The target is the co-chaperone DjlA N-terminal domain-containing protein from Fulvivirgaceae.

Target sequence: MDQISTMSQHYQCSLLYLVKLLIDVDGITDERELRALYLIRETEEISDAVFMAFEDKIRGMTEREVYDAAMSELQLCSSSEKLNVFALLYKMSEVDGRVDIKEIKLLLYAIKSAGVAFDEVVTRAKSTPSLVI

Starting binder, the first baseline: SEEELEEAERELARRRERYTAQFRREYRNLQGEEDEEDDGEGFEDALRFFLDILDSILERRLRRVRRRLRQ

The two are predicted to dock like this:
Amino acid sequence: MDQISTMSQHYQCSLLYLVKLLIDVDGITDERELRALYLIRETEEISDAVFMAFEDKIRGMTEREVYDAAMSELQLCSSSEKLNVFALLYKMSEVDGRVDIKEIKLLLYAIKSAGVAFDEVVTRAKSTPSLVI
Amino acid sequence: SEEELEEAERELARRRERYTAQFRREYRNLQGEEDEEDDGEGFEDALRFFLDILDSILERRLRRVRRRLRQ
């Protein structure tokens, strides 16, 4: 059946879960992070309907449940998809021009848990377009 | 002016030092609960990752300063 579509769904879901966790880590939502999220949605072809369904789904989920779901989806992604997810999170963490250690710690936790090498994430991130407009 | 650029560079260097020290303190707390026996190599990899992001942010700020001064 539609296996390519299924793999794209795992990538999109893991990306959305992790971006949401990153934005919410300190309880303050920055306008630049919201704009970067819209750019990610556009470039990764995540429709408004898909995003709204995602938001409805996580509304009843704890932070721990969102993280576990993200890691479960990430396990079904290819190595290249995992690197793209983390590269986008790297680029997301730099959008507001300030250093947020809580965000970076979340990213370190997720990368280590996924079994992905930190230096491969950095390499991919350096070839990934900036999310700062 | 050259003085404004040099001051901006010194301020960014001071920020880099402060953030590095804060990361070192917070990482030690994290590591003490998860991985007590393997602190040397894991810390170095994590520190390198942190510094890459930090330097990216600081370099972008420095480029903006340079651009304004060249007008």
């Amino acid at each position: 059946m539609d296996q390519i579509s299924t793999m794209s769904q795992h990538y999109q879901c893991s990306l959305l879960y992790l971006v949401k966790l990153l934005i919410d880590v300190d309880g303050i939502t920055d306008e630049r992070e919201l704009r970067a999220l819209y750019l990610i949605r556009e470039t990764e072809e995540i429709s408004d309907a898909v995003f709204m369904a995602f938001e409805d789904k996580i509304r009843g989920m704890t932070e721990r449940e969102v993280y576990d779901a993200a890691m479960s989806e990430l396990q079904l992604c290819s190595s290249s998809e995992k690197l793209n997810v983390f590269a986008l999170l790297y680029k997301m963490s730099e959008v507001d021009g300030r250093v947020d250690i809580k965000e970076i710690k979340l990213l370190l936790y997720a990368i280590k848990s996924a079994g992905v090498a930190f230096d491969e994430v950095v390499t991919r991130a350096k070839s990934t377009p900036s999310l700062v407009i | 002016s050259e003085e404004e650029l040099e001051e901006a560079e010194r301020e960014l260097a001071r920020r880099r030092e402060r953030y590095t020290a804060q990361f070192r303190r917070e990482y030690r707390n994290l590591q003490g609960e998860e991985d007590e026996e393997d602190d040397g190599e894991g810390f170095e990899d994590a520190l390198r990752f942190f510094l890459d992001i930090l330097d990216s942010i600081l370099e972008r700020r420095l480029r903006r300063v340079r651009r304004r001064l060249r007008q």

The complexes and the changes in binding described here are all computed; none has been measured.

## Mutant 1: Q22->M/E26->S/I53->M

Two of these substitutions are on the binder's helix 1. Q22 rests against the target's I101, and E26 lightly meets I101 and K105. The third is on helix 2, where I53 sits against the target's Y90 and I104. The mutant ranks worse, so the starting design remains the baseline. No dependable placement emerges for the new side chains, so their contacts can't be read. One possible factor is the loss of E26's negative charge near the positive K105, but the three changes can't be separated.

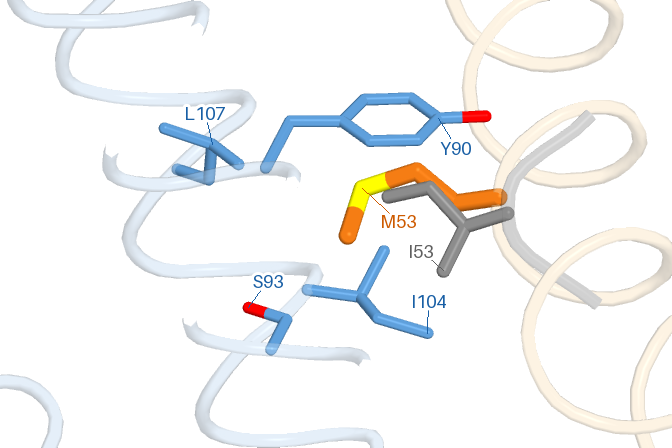
Close-up of I53->M, with the old side chain in gray, the new one in orange and the target's Y90, S93, I104 and L107 in blue. Throughout, dashed lines are the polar contacts of just the one model drawn; a bond that most other predictions lack is treated as absent in the text.

## Mutant 2: A46->I/F50->M/S56->R

All three positions are on the binder's helix 2. In the baseline, A46 touches the target's L108, F50 lies against V99 and I104, and S56 hydrogen-bonds to E94. This mutant is predicted to bind more weakly, and the baseline stands. The model is unsure how it would dock. R56 would bring a positive charge towards the negative E94, so charge alone doesn't account for the result. M50 gives up an aromatic ring in a nonpolar spot, which may matter more.

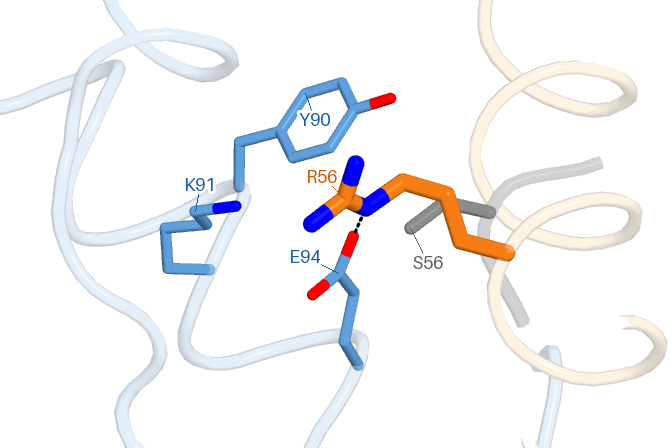
Close-up of S56->R beside the target's Y90, K91 and E94.

## Mutant 3: Y19->D/D52->S

Y19, on helix 1, rests against the target's V99. D52, on helix 2, touches V122, and its backbone hydrogen-bonds to Y90. With both substitutions the design ranks better and becomes the new baseline. D19 makes no lasting contact. S52 keeps the backbone hydrogen bond and adds one from its side chain, also to Y90. Elsewhere, the binder's R15 now hydrogen-bonds to the backbone of G97 and I57 reaches R98, while F49 loses F118. A small polar side chain seems to suit the place beside Y90, though Y19->D may share the credit.

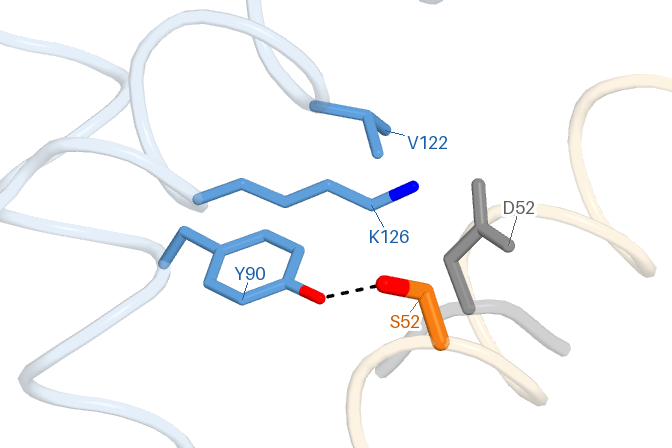
Close-up of D52->S with the target's Y90, V122 and K126.

## Mutant 4: F50->M/I53->R

In the new baseline, F50 touches the target's V99, and I53 sits among Y90, E94 and V99. Both are on the binder's helix 2. The pair is expected to reduce affinity by a large margin, so the baseline doesn't change. The predicted complex is too uncertain to show what M50 or R53 would touch. R53 would have E94 nearby as a partner of opposite charge, yet it would also put a charged group where a nonpolar side chain had been, and that is the likelier problem.

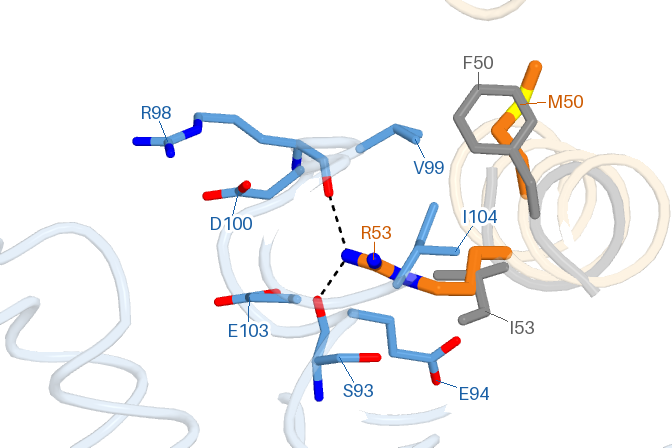
Close-up of F50->M and I53->R, with the target's S93, E94, R98, V99, D100, E103 and I104.

## Mutant 5: R15->S/I53->T

R15, on helix 1, hydrogen-bonds through its side chain to the backbone of the target's G97. I53 still rests against Y90, E94 and V99. Replacing both gives a mutant that ranks far worse, and the baseline is kept. Its docking can't be modelled reliably. Threonine is smaller and more polar than isoleucine, so it probably fills this nonpolar site less well. The loss of R15 may add to the damage.

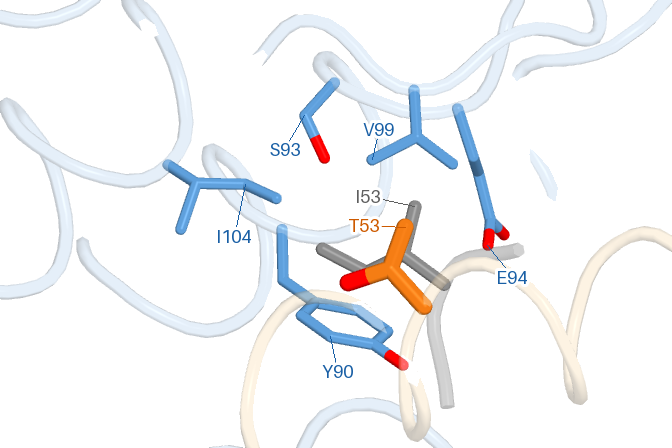
Close-up of I53->T near the target's Y90, S93, E94, V99 and I104.

## Mutant 6: F23->M/R48->L

F23, on helix 1, lies against the target's I101. R48, on helix 2, has no lasting contact with the target. Binding is predicted to be much weaker with these two substitutions, and the design from mutant 3 remains the baseline. The new contacts stay unresolved. As R48 wasn't touching the target, the loss of F23's aromatic ring is the more natural suspect, but this pairing can't prove it.

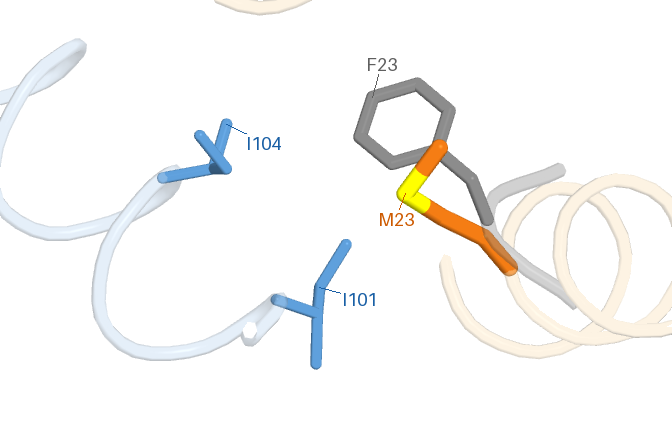
Close-up of F23->M, laid onto the earlier design's pose, with the target's I101 and I104.

## Mutant 7: F49->T/R61->Y

F49, on helix 2, is surrounded by the target's Y90, I104, L107, L108, I111, V121 and V122. R61, further along the same helix, only grazes G97. The mutant ranks far worse, leaving the baseline in place, and no trustworthy complex is found. T49 is much smaller than phenylalanine and partly polar, so it would probably leave much of this nonpolar pocket unfilled. R61->Y may also contribute.

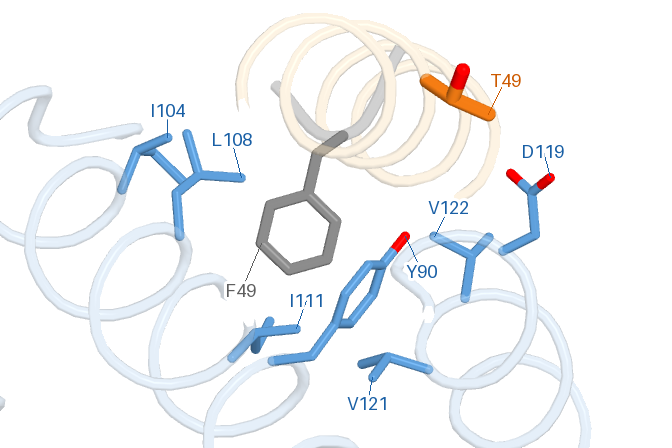
Close-up of F49->T, laid onto the earlier design's pose, with the target's Y90, I104, L108, I111, D119, V121 and V122.

## Mutant 8: G42->E/R60->S

G42, near the start of helix 2, has no steady contact with the target. R60, on the same helix, forms a salt bridge with E94 and touches V132. Together the substitutions are expected to enhance affinity, and this mutant becomes the baseline. E42 forms a salt bridge with the target's K112, while S60 touches nothing steadily. F49 also regains F118. The new pairing of opposite charges is a plausible source of the gain, and it comes despite the loss of R60's own salt bridge.

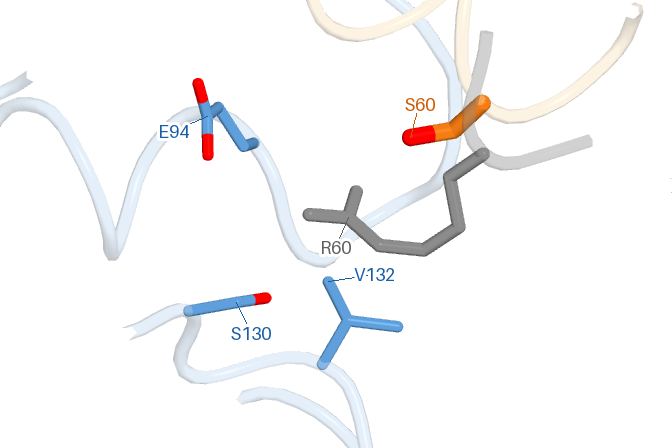
Close-up of R60->S with the target's E94, S130 and V132.

## Mutant 9: Q22->H/I53->V/S56->T

Q22 rests against the target's I101. I53 touches Y90 and I104 and makes a backbone hydrogen bond to Y90. S56 hydrogen-bonds to E94. Although each substitution is modest, the mutant ranks far worse, and the baseline carries on unchanged. Its interface can't be placed with confidence. Valine is slightly smaller than isoleucine and may fill the site less fully, but the contacts don't explain so large a drop.

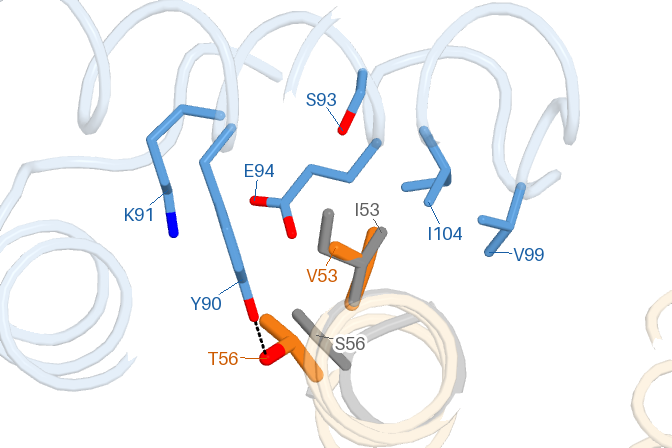
Close-up of I53->V and S56->T, with the target's Y90, K91, S93, E94, V99 and I104.

## Mutant 10: F49->E/S52->G/S56->Q

These three positions line the binder's helix 2. F49 fills the pocket formed by the target's Y90, L107, L108, I111, F118, V121 and V122. S52 touches Y90 and V122 and hydrogen-bonds to Y90 through both backbone and side chain. S56 hydrogen-bonds to E94. Much weaker binding is predicted, so the baseline survives, and no reliable contacts can be assigned. E49 would put a negative charge into a largely nonpolar pocket, probably a serious cost, though G52 also gives up a side-chain hydrogen bond.

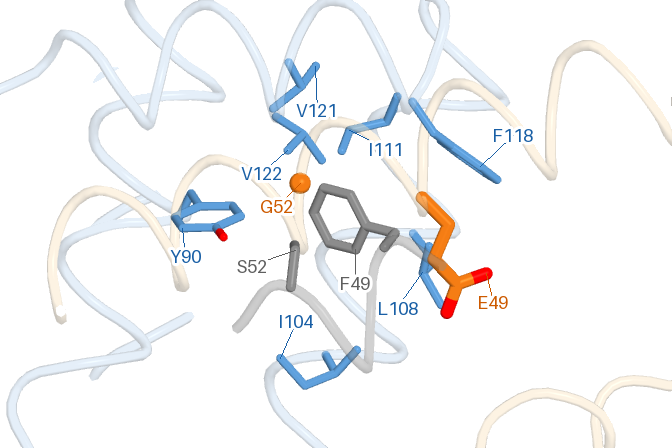
Close-up of F49->E and S52->G, laid onto the earlier design's pose, with the target's Y90, I104, L108, I111, F118, V121 and V122.

## Mutant 11: F23->Q/L30->I/S52->I

On helix 1, F23 touches the target's L108, and L30 lightly meets K105, L108 and Y109. On helix 2, S52 has the same contacts with Y90 and V122 as before. The combination is expected to reduce affinity greatly, and it isn't carried forward. The model gives no clear picture of the altered interface. Two chemical losses are likely: Q23 is polar where a nonpolar ring had been, and I52 can't make the side-chain hydrogen bond to Y90. Their shares can't be told apart.

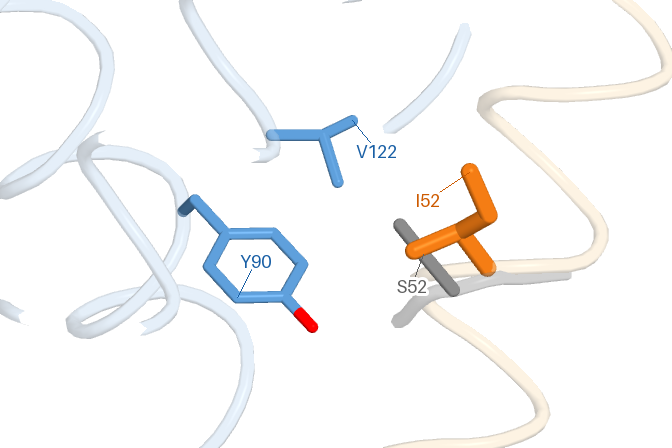
Close-up of S52->I beside the target's Y90 and V122.

## Mutant 12: E6->R/I53->L/S60->V

E6, on helix 1, and S60, on helix 2, have no lasting contact with the target. I53 touches Y90 and I104 and keeps its backbone hydrogen bond to Y90. This mutant ranks better and is the new baseline. L53 retains those contacts and adds S93, while V60 meets E94, G97 and V132. R6 remains without a steady contact. Elsewhere, E26 forms a salt bridge with K105 and L58 reaches V99, but F50 loses V99, S56 loses its hydrogen bond to E94, and R64 comes close to the like-charged R32. The added nonpolar contact at positions 53 and 60 may outweigh those losses.

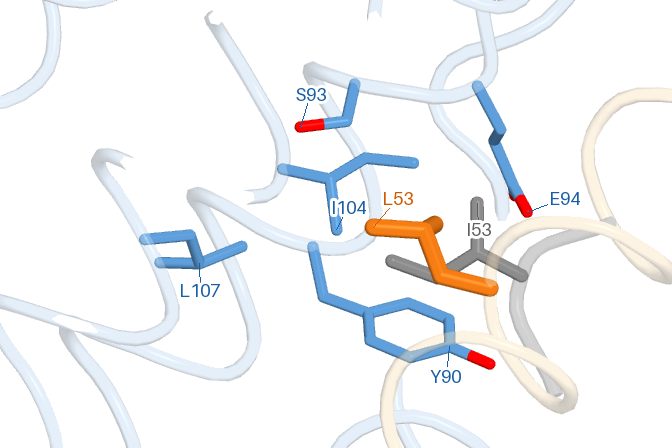
Close-up of I53->L with the target's Y90, S93, E94, I104 and L107.

## Mutant 13: F23->H/E42->I

F23, on helix 1, rests against the target's L108. E42, on helix 2, touches K112 and forms a salt bridge with it. The double mutant is predicted to bind far more weakly, so the baseline holds. Where the new side chains would settle is unclear. I42 has no charge to pair with K112, and H23 is more polar than phenylalanine; either change could hurt.

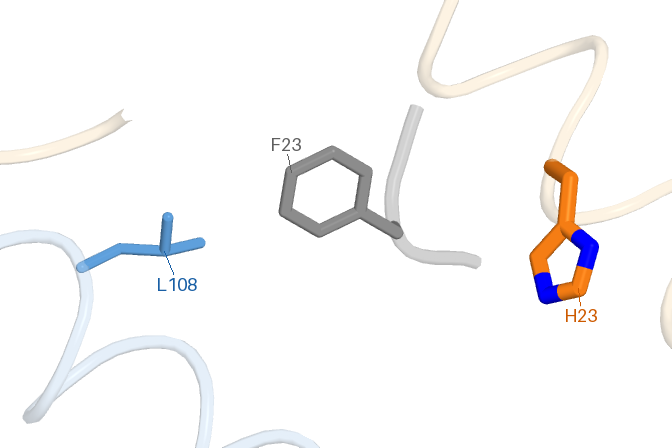
Close-up of F23->H, laid onto the earlier design's pose, with the target's L108.

## Mutant 14: R15->E/L30->F/R64->Y

R15 now has no steady contact, and L30, also on helix 1, touches the target's K105. Near the end of helix 2, R64 touches R32 and D96, and its side chain hydrogen-bonds to the backbone of V95 and D96. The triple mutant ranks better and replaces the baseline. Y64 keeps R32 and D96, adds V132, and retains the hydrogen bond to the backbone of V95. E15 only brushes V99, and F30 has no lasting contact. The binder's R67 gains a hydrogen bond to the backbone of I133. Removing a positive charge from beside R32 probably helps, though the other two substitutions may contribute.

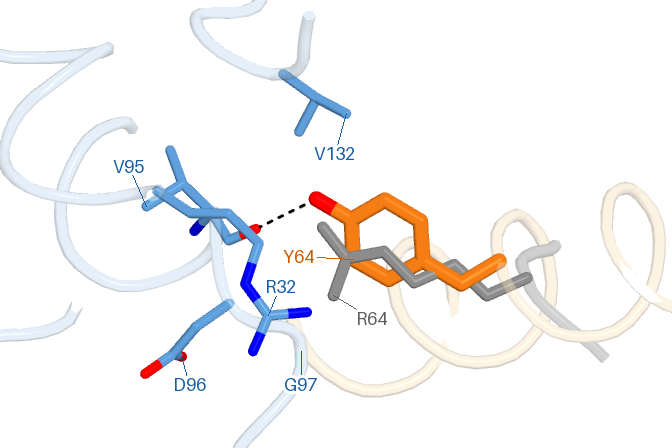
Close-up of R64->Y with the target's R32, V95, D96, G97 and V132.

## Mutant 15: D19->L/D45->A

D19, on helix 1, lightly touches the target's V99 and I101. D45, on helix 2, does the same with F118. The result is close to a tie: predicted binding is about the same, and the baseline is retained. L19 settles against V99 and A45 against F118, while R48 forms a salt bridge with D119. Against this, R67 loses its hydrogen bond to the backbone of I133. These gains and losses may roughly cancel.

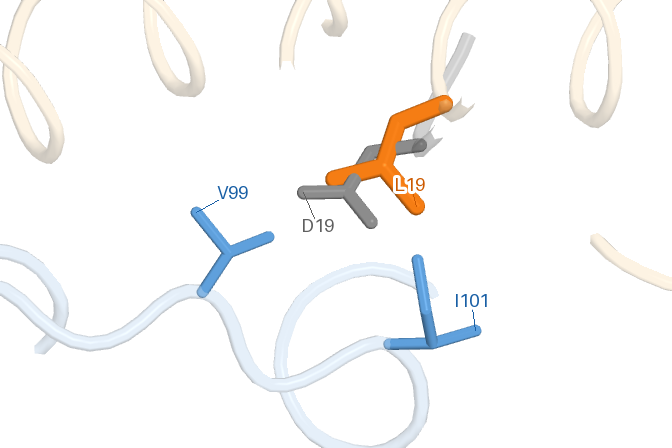
Close-up of D19->L with the target's V99 and I101.

## Mutant 16: E42->M/L53->A/R61->T

All three positions are on helix 2. E42 forms a salt bridge with the target's K112. L53 touches Y90, S93 and I104, with a backbone hydrogen bond to Y90. R61 touches G97 and hydrogen-bonds to its backbone. The mutant ranks far worse, and the baseline stays put. The modelled complex is too uncertain to interpret. A53 is much smaller than leucine, M42 can't form a salt bridge, and T61 is shorter than arginine, so several losses probably add up.

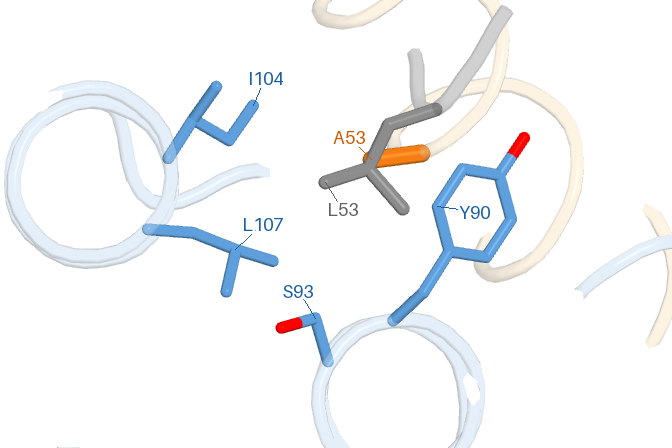
Close-up of L53->A, laid onto the earlier design's pose, with the target's Y90, S93, I104 and L107.

## Mutant 17: Q22->A/E42->D/L53->Y

Q22 only brushes the target's I101, E42 pairs with K112, and L53 occupies the same site by Y90, S93 and I104. A large loss of affinity is expected, and the baseline is unchanged. Here the new contacts can be read. D42 keeps the salt bridge, and A22 has no steady contact. Y53 keeps the backbone hydrogen bond to Y90, touches S93, V99 and I104, and hydrogen-bonds to the backbone of R98 and D100. R63 gains a hydrogen bond to S130, while L58 loses V99 and Y64 loses D96. These contacts don't explain the size of the drop. Tyrosine's greater bulk may fit poorly, but that is only a guess.

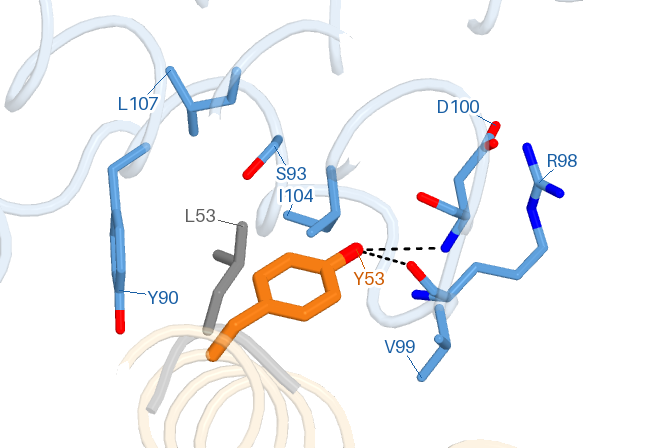
Close-up of L53->Y with the target's Y90, S93, R98, V99, D100, I104 and L107.

## Mutant 18: F49->M/S52->F

F49 fills the pocket of Y90, L107, L108, I111, F118, V121 and V122 on the target. S52 touches V122 and hydrogen-bonds to Y90 through backbone and side chain. The mutant ranks far worse, so the baseline is not replaced. The binder shifts on the target. M49 touches only I104, L107, L108 and F118, while F52 meets Y90, V122, A125 and K126 but loses the side-chain hydrogen bond. F23 moves from L108 to I101 and I104, F30 gains I101, and the salt bridges from E26 to K105 and E42 to K112 disappear. F52's extra contacts evidently don't compensate, perhaps because its larger side chain helps displace the binder.

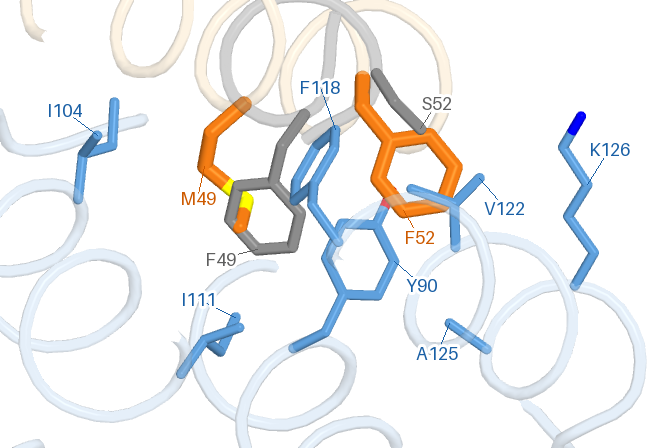
Close-up of F49->M and S52->F with the target's Y90, I104, I111, F118, V122, A125 and K126.

## The resulting design

The best design overall is mutant 14, which is predicted to bind far more tightly than the starting binder: SEEELREAERELARERERDTAQFRREYRNFQGEEDEEDDGEEFEDALRFFLSLLDSILEVRLRYVRRRLRQ

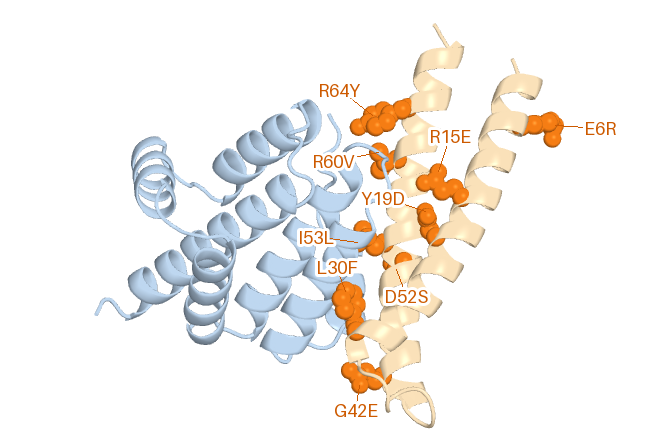
The whole final complex, with the target in pale blue, the binder in pale orange and the side chains that differ from the start as orange spheres.

## What this target wants from a binder

The predictions favor a nonpolar core on helix 2, centred on F49. Threonine, glutamate and methionine there all appear in mutants that rank far worse, so a large aromatic side chain looks best for the pocket between Y90 and V122. Position 53 favors leucine: isoleucine served earlier baselines, while the methionine, arginine, threonine, valine, alanine and tyrosine mutants all lose ground. F23 and F50 also look worth keeping, since no mutant replacing either one improves. Each of these substitutions was tried alongside others, so the evidence is suggestive.

Around that core, polar groups need to match their neighbours. Serine at 52 hydrogen-bonds to Y90, and glycine, isoleucine and phenylalanine there all come with large losses. Glutamate at 42 suits K112; aspartate keeps the salt bridge, but in a mutant that fares badly for reasons left unclear. At the far end of helix 2, V60 and Y64 offer contact around V132 without adding positive charge near R32, and R61 reaches the backbone of G97.

What to avoid is charge or lost volume in the F49 pocket, polar or undersized side chains at 53, and bulk at 52. Positions 19 and 45 seem more tolerant, since changing both together made little difference.